# Substitutions in a nanobody against a phage minor tail protein

The starting design is a 120-residue nanobody that sits across strands and loops of a minor tail protein from an unclassified Caudoviricetes phage. All structures and binding changes here are computed predictions, not laboratory observations.

Target sequence: MRKRAGMRIAADMMNDNSIDEQTSSGLQLEDDFSFLSFRGEKVNGVTSLSITLEYVGSGITATAEGNIGDAIVGFLPEGWWPPEQITSYFGKSDDSDGSFTVQTTGRILLKTMNNNAVLDSGQLVFLAVMWISENN

Starting nanobody: QVQLQESGGGLVQAGGSLRLSCAASGSINSIKYAGWYRQAPGKQRELVAHSKRSGSTIYADSVKGRFTISRDNAKNTVYLQMNSLKPEDTAVYYCNALILLYDGINRDYWGQGTQVTVSS

Computed backbone of the complex, before any changes:
Amino acid sequence: MRKRAGMRIAADMMNDNSIDEQTSSGLQLEDDFSFLSFRGEKVNGVTSLSITLEYVGSGITATAEGNIGDAIVGFLPEGWWPPEQITSYFGKSDDSDGSFTVQTTGRILLKTMNNNAVLDSGQLVFLAVMWISENN
Amino acid sequence: QVQLQESGGGLVQAGGSLRLSCAASGSINSIKYAGWYRQAPGKQRELVAHSKRSGSTIYADSVKGRFTISRDNAKNTVYLQMNSLKPEDTAVYYCNALILLYDGINRDYWGQGTQVTVSS
């Protein structure tokens, strides 16, 4: 490992890991989802979100093609909305997963799951997404 | 062919009130949730009010206490009562609804928008 002069240089090299902004509050959910955890971070022009929820609705069944219709999860707090709609994947507490979108309004929707998969009451849903924040 | 049609927009002085209506037409089974959004020039569209499937509501902080969403399921109509209007409320207001059709699939619909202008 090459040595550098002083602690200031080492701190400067690690400065790329500093959190510019963070939140764990302000997520508002539709009735079918119960809150477990939420973390948003903005680091060096990247926004990242990690959300864990419990599904408490009456069940969602995907078709043989994986379609579930649009199912709203909830709304991100102001300041944490993507500049464009983002599609990502969510995990479930069983062996299946699906896709979701985050809209520019902060609205979060589930879009698909594995073919014939079921999201049952009591299952956990793990949402993770990131995007490049706009400059300024 | 499902349509959402807003009405009730217009020009009003600050401190005034308006009531927006959004009628859903077409062959629909039911409205599962509904909401109102707004977009001012040069700004991103934002949530104003959302009526959850249970009937409870989410409001943007900027409108809490002044705006009330309600709906009449028998008429397939959603309302936004806007009181104590401010110039900052000037925007195009869009109705949104998740509607169950007779194929058993929920679909997300948007109205064309109605202009609300609040003069100082």

Numbering is sequential along each chain. In the binder's CDR2, H50, K52, R53 and S54 meet the target's acidic loop, L29 to D32. Binder Y33, L47 and I58 cover target I72 and F75, while N96 and D108 in CDR3 engage target R107. Each variant is compared with the template, the best design so far, from which it is made.

## Y33F, R53K and S54D

Does this variant bind more tightly than the starting template?

Prediction: No, far less tightly. In the template, Y33 rests against target E30 and I72, R53 forms a salt bridge with target D32, and S54 hydrogen-bonds to target D31. The variant cannot be placed reliably, so its contacts are unknown, though added negative charge may suit this acidic loop poorly.

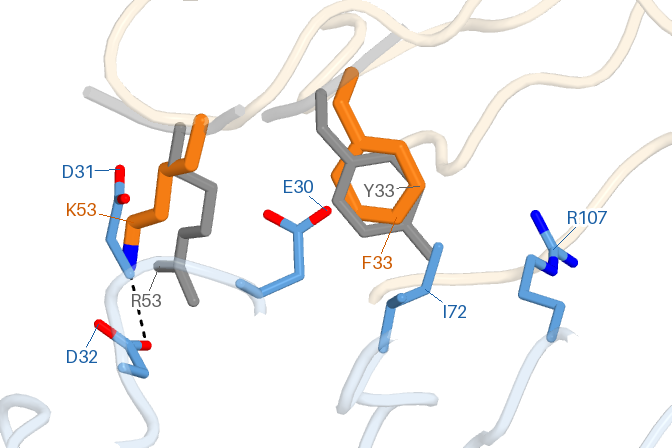
R53K and Y33F near target E30, D31, D32 and I72, with old side chains gray, new ones orange and target residues blue. In every panel, a dashed line is a polar contact in that particular model; the text counts only contacts that most of the models share.

## S51N, R53D and I58T

What do these substitutions do to binding?

Prediction: They weaken it greatly, leaving the pose uncertain. S51 only grazes target E30, but R53D reverses the charge facing target D32, and I58T shrinks the side chain covering target Q28 and F75. Any of them could contribute.

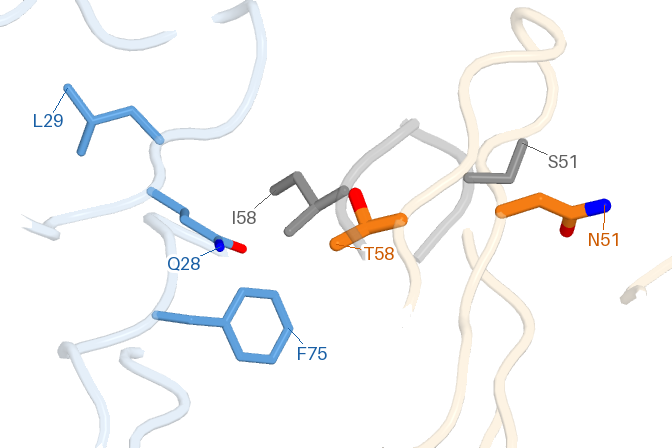
I58T and S51N with target Q28, L29 and F75.

## D108R

Is D108R beneficial, detrimental or neutral?

Prediction: Strongly detrimental. The aspartate forms a salt bridge with target R107. No dependable pose emerges for the variant, but arginine would presumably turn that attraction into repulsion.

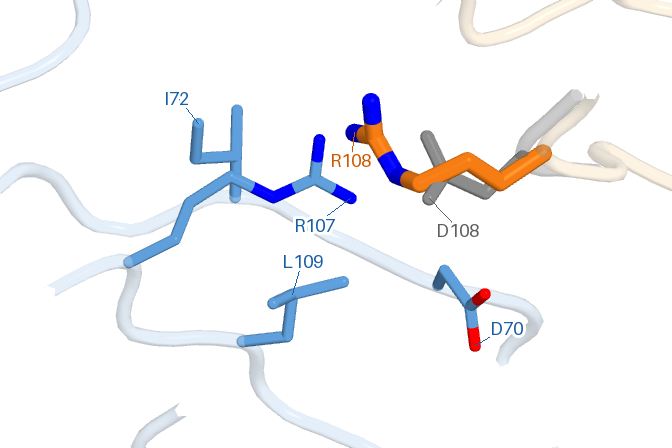
D108R laid onto the template's pose, with target D70, I72, R107 and L109.

## K52Y, R53K and N96D

Is this variant likely to gain or lose affinity?

Prediction: Likely to lose a great deal. The template's K52 hydrogen-bonds to the backbone of target L29, R53 pairs with target D32, and N96 hydrogen-bonds to target R107. With all three changed and the new pose unresolved, no single cause stands out.

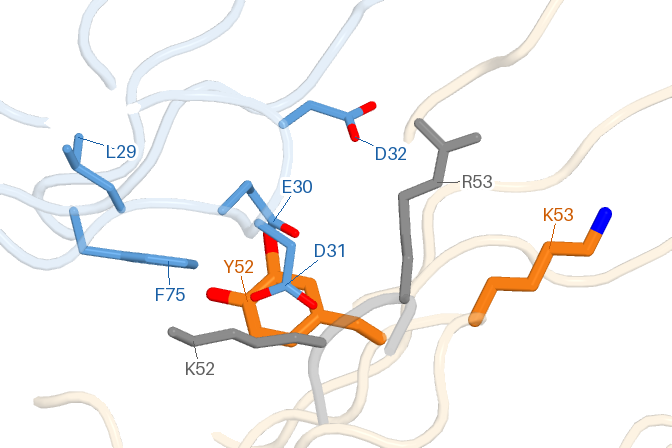
K52Y and R53K with target L29 to D32 and F75.

## I58L

Does the I58L variant bind more tightly than the template?

Prediction: No, much less tightly. Isoleucine nestles against target Q28 and F75, whereas leucine yields no trustworthy placement. The two are similarly hydrophobic but branch differently, which suggests that shape matters here.

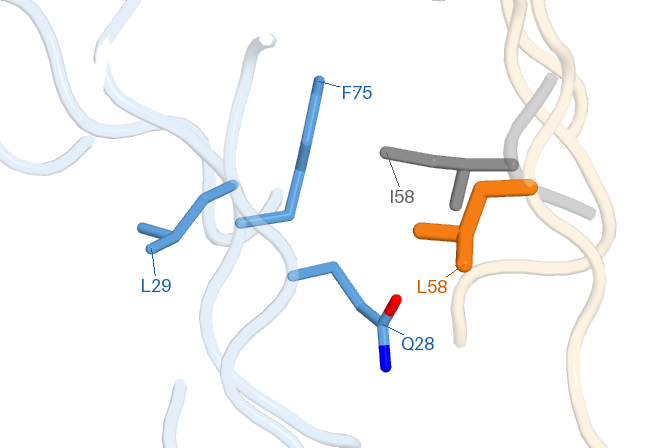
I58L with target Q28, L29 and F75.

## N106Q

What does N106Q do to binding?

Prediction: It strengthens binding, and this variant becomes the template. In CDR3, asparagine brushes target G69 and D70, and the longer glutamine brushes only G69, which explains little. The benefit may be indirect: binder Y33 gains a hydrogen bond to the backbone of target I72, Y37 settles against target R107, and H50 against target E30, although binder R45 leaves target T105.

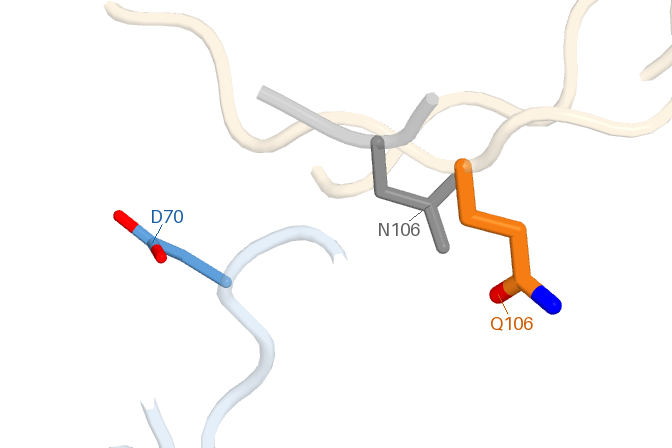
N106Q with target D70.

## L98R, L100R and Q106E

Which label fits this set: beneficial, detrimental or neutral?

Prediction: Beneficial, so all three CDR3 substitutions enter the template. L98 leans on target A71; arginine keeps that contact and adds hydrogen bonds to the backbone of target G69 and D70, which a leucine side chain cannot offer. Position 100 makes no lasting contact either way, position 106 still skims target G69, and binder R45 returns to target T105. The new bonds are a plausible cause, but L98R is not tested alone.

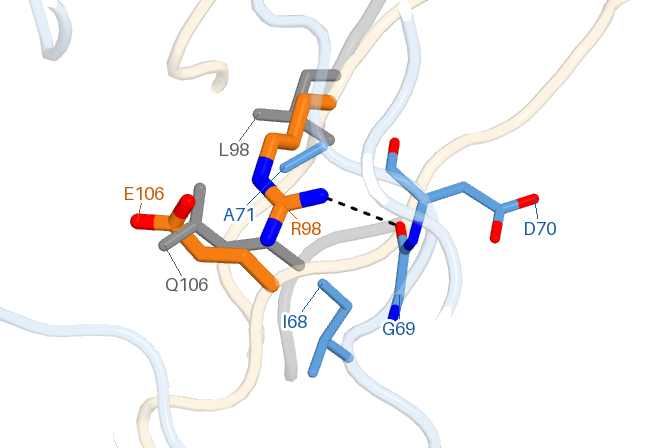
L98R and Q106E with target I68 to A71.

## L101G, I105L and R107E

Should we expect this variant to gain or lose affinity?

Prediction: A gain is likely, and all three are carried forward. Binder positions 101 and 105 have no steady partner before or after, and the binder's own residue 107 only grazes target G69 in either form. Elsewhere, binder Q44 gains a hydrogen bond to target T104, while R98 loses its bond to target D70. These contacts do not clearly explain the improvement.

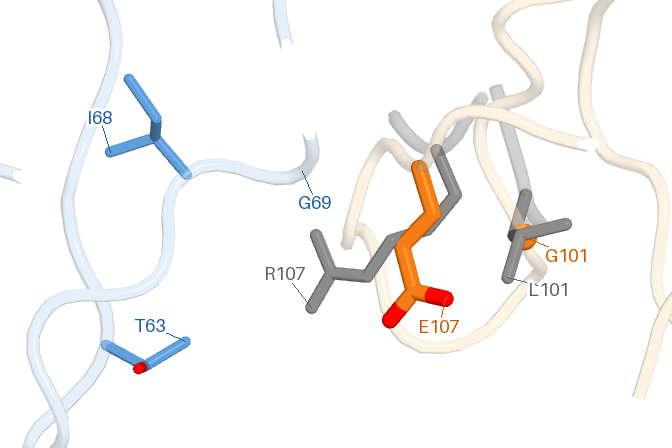
Binder R107E and L101G with target T63, I68 and G69.

## S54D

Does S54D alone give tighter binding than the template?

Prediction: No, far weaker binding. Serine hydrogen-bonds to target D31 through both backbone and side chain. Aspartate keeps the backbone bond but presses its negative charge against D31. Losing the hydroxyl's bond probably hurts, with repulsion adding to the cost.

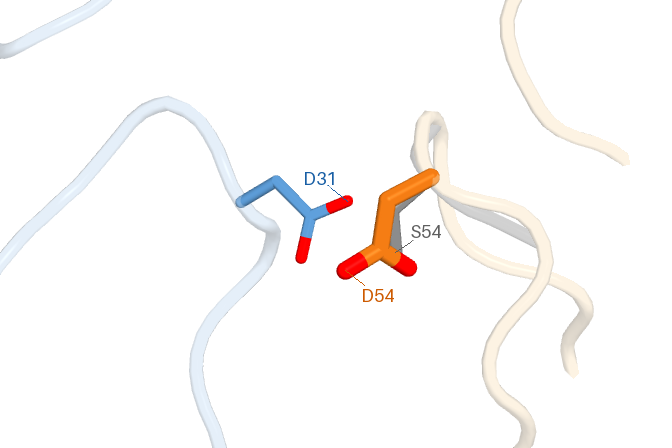
S54D with target D31.

## S54V, S56R and N96L

How do these substitutions affect binding?

Prediction: They weaken it sharply, and the nanobody adopts a different pose. Gone are the hydrogen bonds from S54 to target D31 and from N96 to target R107, along with S56's light touch on D31. None of the new residues holds a stable contact, perhaps partly because valine and leucine side chains cannot hydrogen-bond.

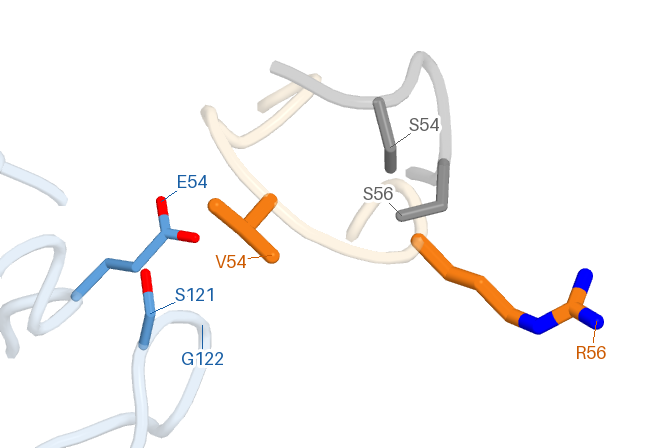
S56R and S54V with target E54, S121 and G122, the template laid onto the new pose.

## S51Y, I58L and D108S

Is this combination beneficial, detrimental or neutral?

Prediction: Highly detrimental, with no reliable pose. In this template, D108 lies against target D70 and bonds backbone to backbone with target G69, besides pairing with target R107. Serine cannot supply that salt bridge. However, I58L fares badly alone, and S51Y adds bulk near target E30, so the cause may be shared.

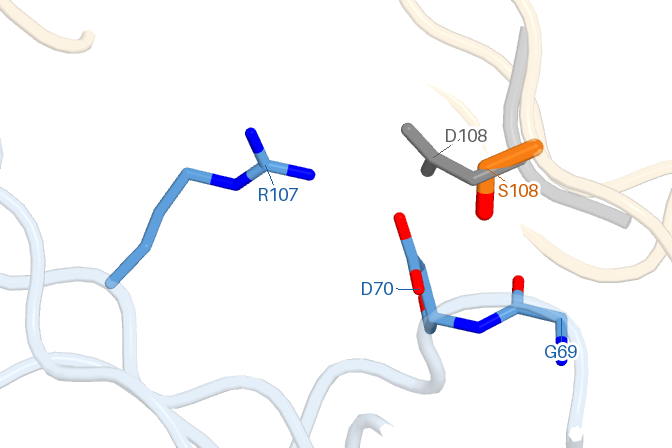
D108S laid onto the template's pose, with target G69, D70 and R107.

## N29Y, R98L and D103P

Is affinity likely to rise or fall?

Prediction: Likely to fall steeply. The template's R98 hydrogen-bonds to the backbone of target I68 and G69 and rests on A71; leucine merely brushes target D70. Binder Y33 also loses its contact with target E30 and its bond to I72, and Q44 its bond to target T104, though D108 gains one to target D70. Binder positions 29 and 103 make no steady contact either way, making R98L the likeliest, but unproven, cause.

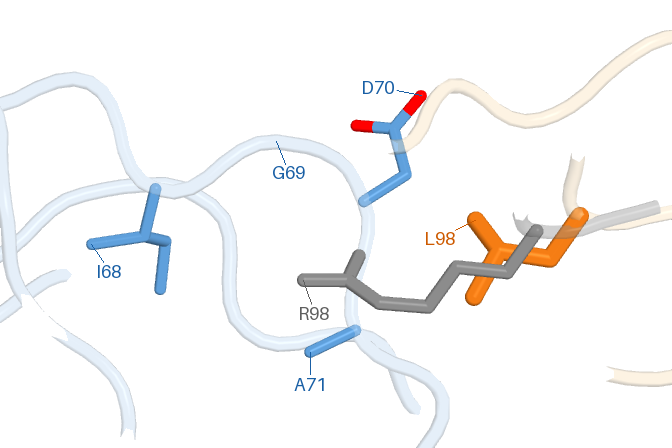
R98L with target I68 to A71.

## S54K

Does the S54K variant hold the target more tightly than the template does?

Prediction: No, far less tightly. Lysine might seem a natural partner for target D31, yet no convincing pose results. Taken with S54D, this suggests that serine's small size and hydrogen bond matter more than charge.

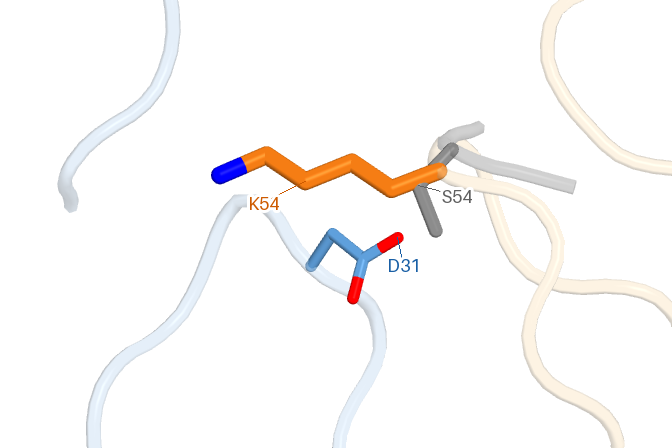
S54K with target D31.

## R53K, S54E and N96Q

What happens to binding with these substitutions?

Prediction: It weakens greatly. The template's R53 bonds through its backbone to target E30 and D31 and pairs with D32, while S54 bonds to target D31 and N96 to target R107. The new contacts are uncertain, but lysine and glutamine alter reach, and glutamate may repel the acidic loop.

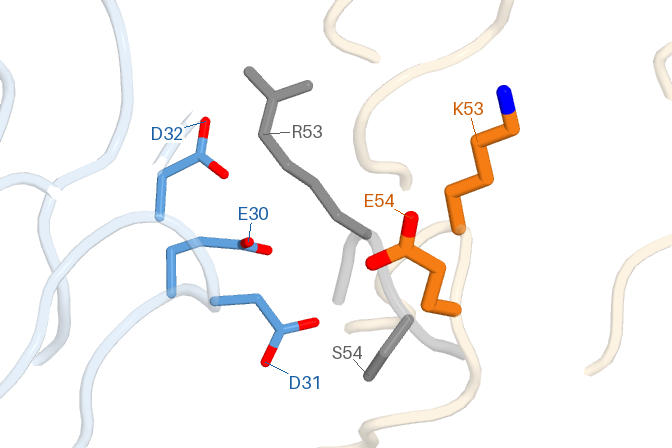
R53K and S54E laid onto the template's pose, with target E30, D31 and D32.

## R53Q, E106I and D108A

Would you call this set beneficial, detrimental or neutral?

Prediction: Severely detrimental, with the placement in doubt. E106 only skims target I68 and G69. The likelier cost is removing the charges with which R53 pairs with target D32 and D108 with target R107.

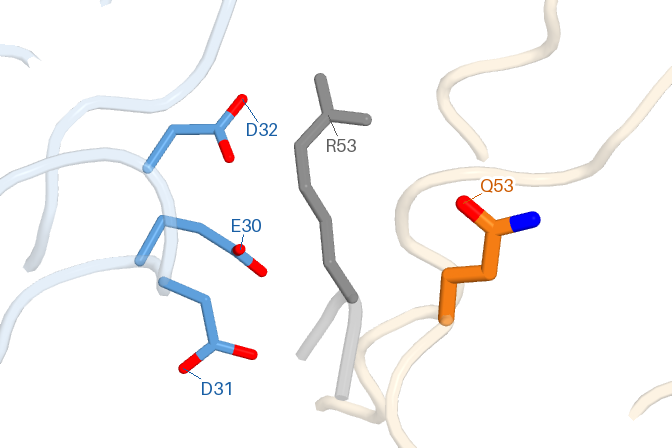
R53Q laid onto the template's pose, with target E30, D31 and D32.

## S51Y, K52R and D108L

Does this variant stand to gain or lose affinity?

Prediction: It stands to lose heavily. Leucine cannot keep D108's salt bridge to target R107, and larger residues at binder 51 and 52 may crowd target L29 to D31, where K52 fits closely. Without a credible pose, both explanations remain tentative.

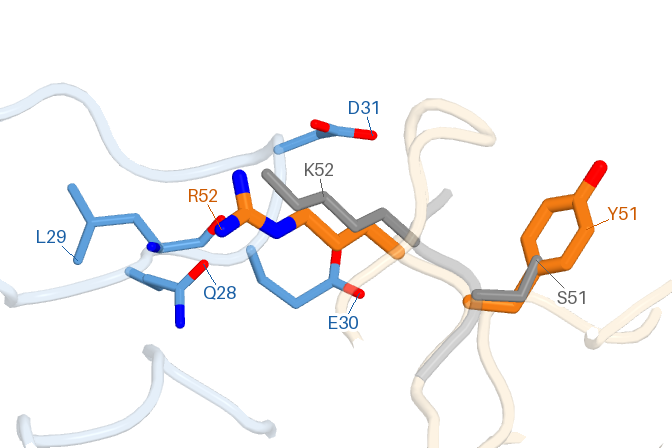
K52R and S51Y laid onto the template's pose, with target Q28 to D31.

## What the target wants

The best design is the template formed by L101G, I105L and R107E, which also carries L98R, L100R and N106E (by way of glutamine). It is predicted to bind far better than the start, with a confidently modelled interface.

Final nanobody: QVQLQESGGGLVQAGGSLRLSCAASGSINSIKYAGWYRQAPGKQRELVAHSKRSGSTIYADSVKGRFTISRDNAKNTVYLQMNSLKPEDTAVYYCNARIRGYDGLEEDYWGQGTQVTVSS

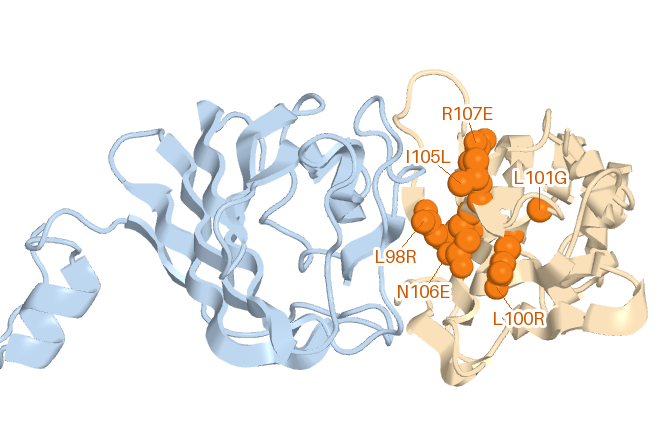
The final complex, with the target pale blue, the binder pale orange and substituted side chains as orange spheres.

Against the target's acidic loop, L29 to D32, the predictions favor hydrogen-bond donors and well-placed positive charge: binder H50, K52, R53 and a small serine at 54. Around target I72 and F75, they favor keeping binder Y33, L47 and the branched shape of I58. Target R107 appears best served by a negative charge at binder 108 and asparagine at 96, supported by the aromatic framework residues Y37 and W110. The backbone of target I68 and G69 seems to suit a long donor such as binder R98.

Single substitutions argue most directly against aspartate or lysine at binder 54, leucine at 58 and arginine at 108; the other preferences rest on contacts and combined changes. The predicted gains all come from CDR3 substitutions that leave N96, D108 and CDR2 intact.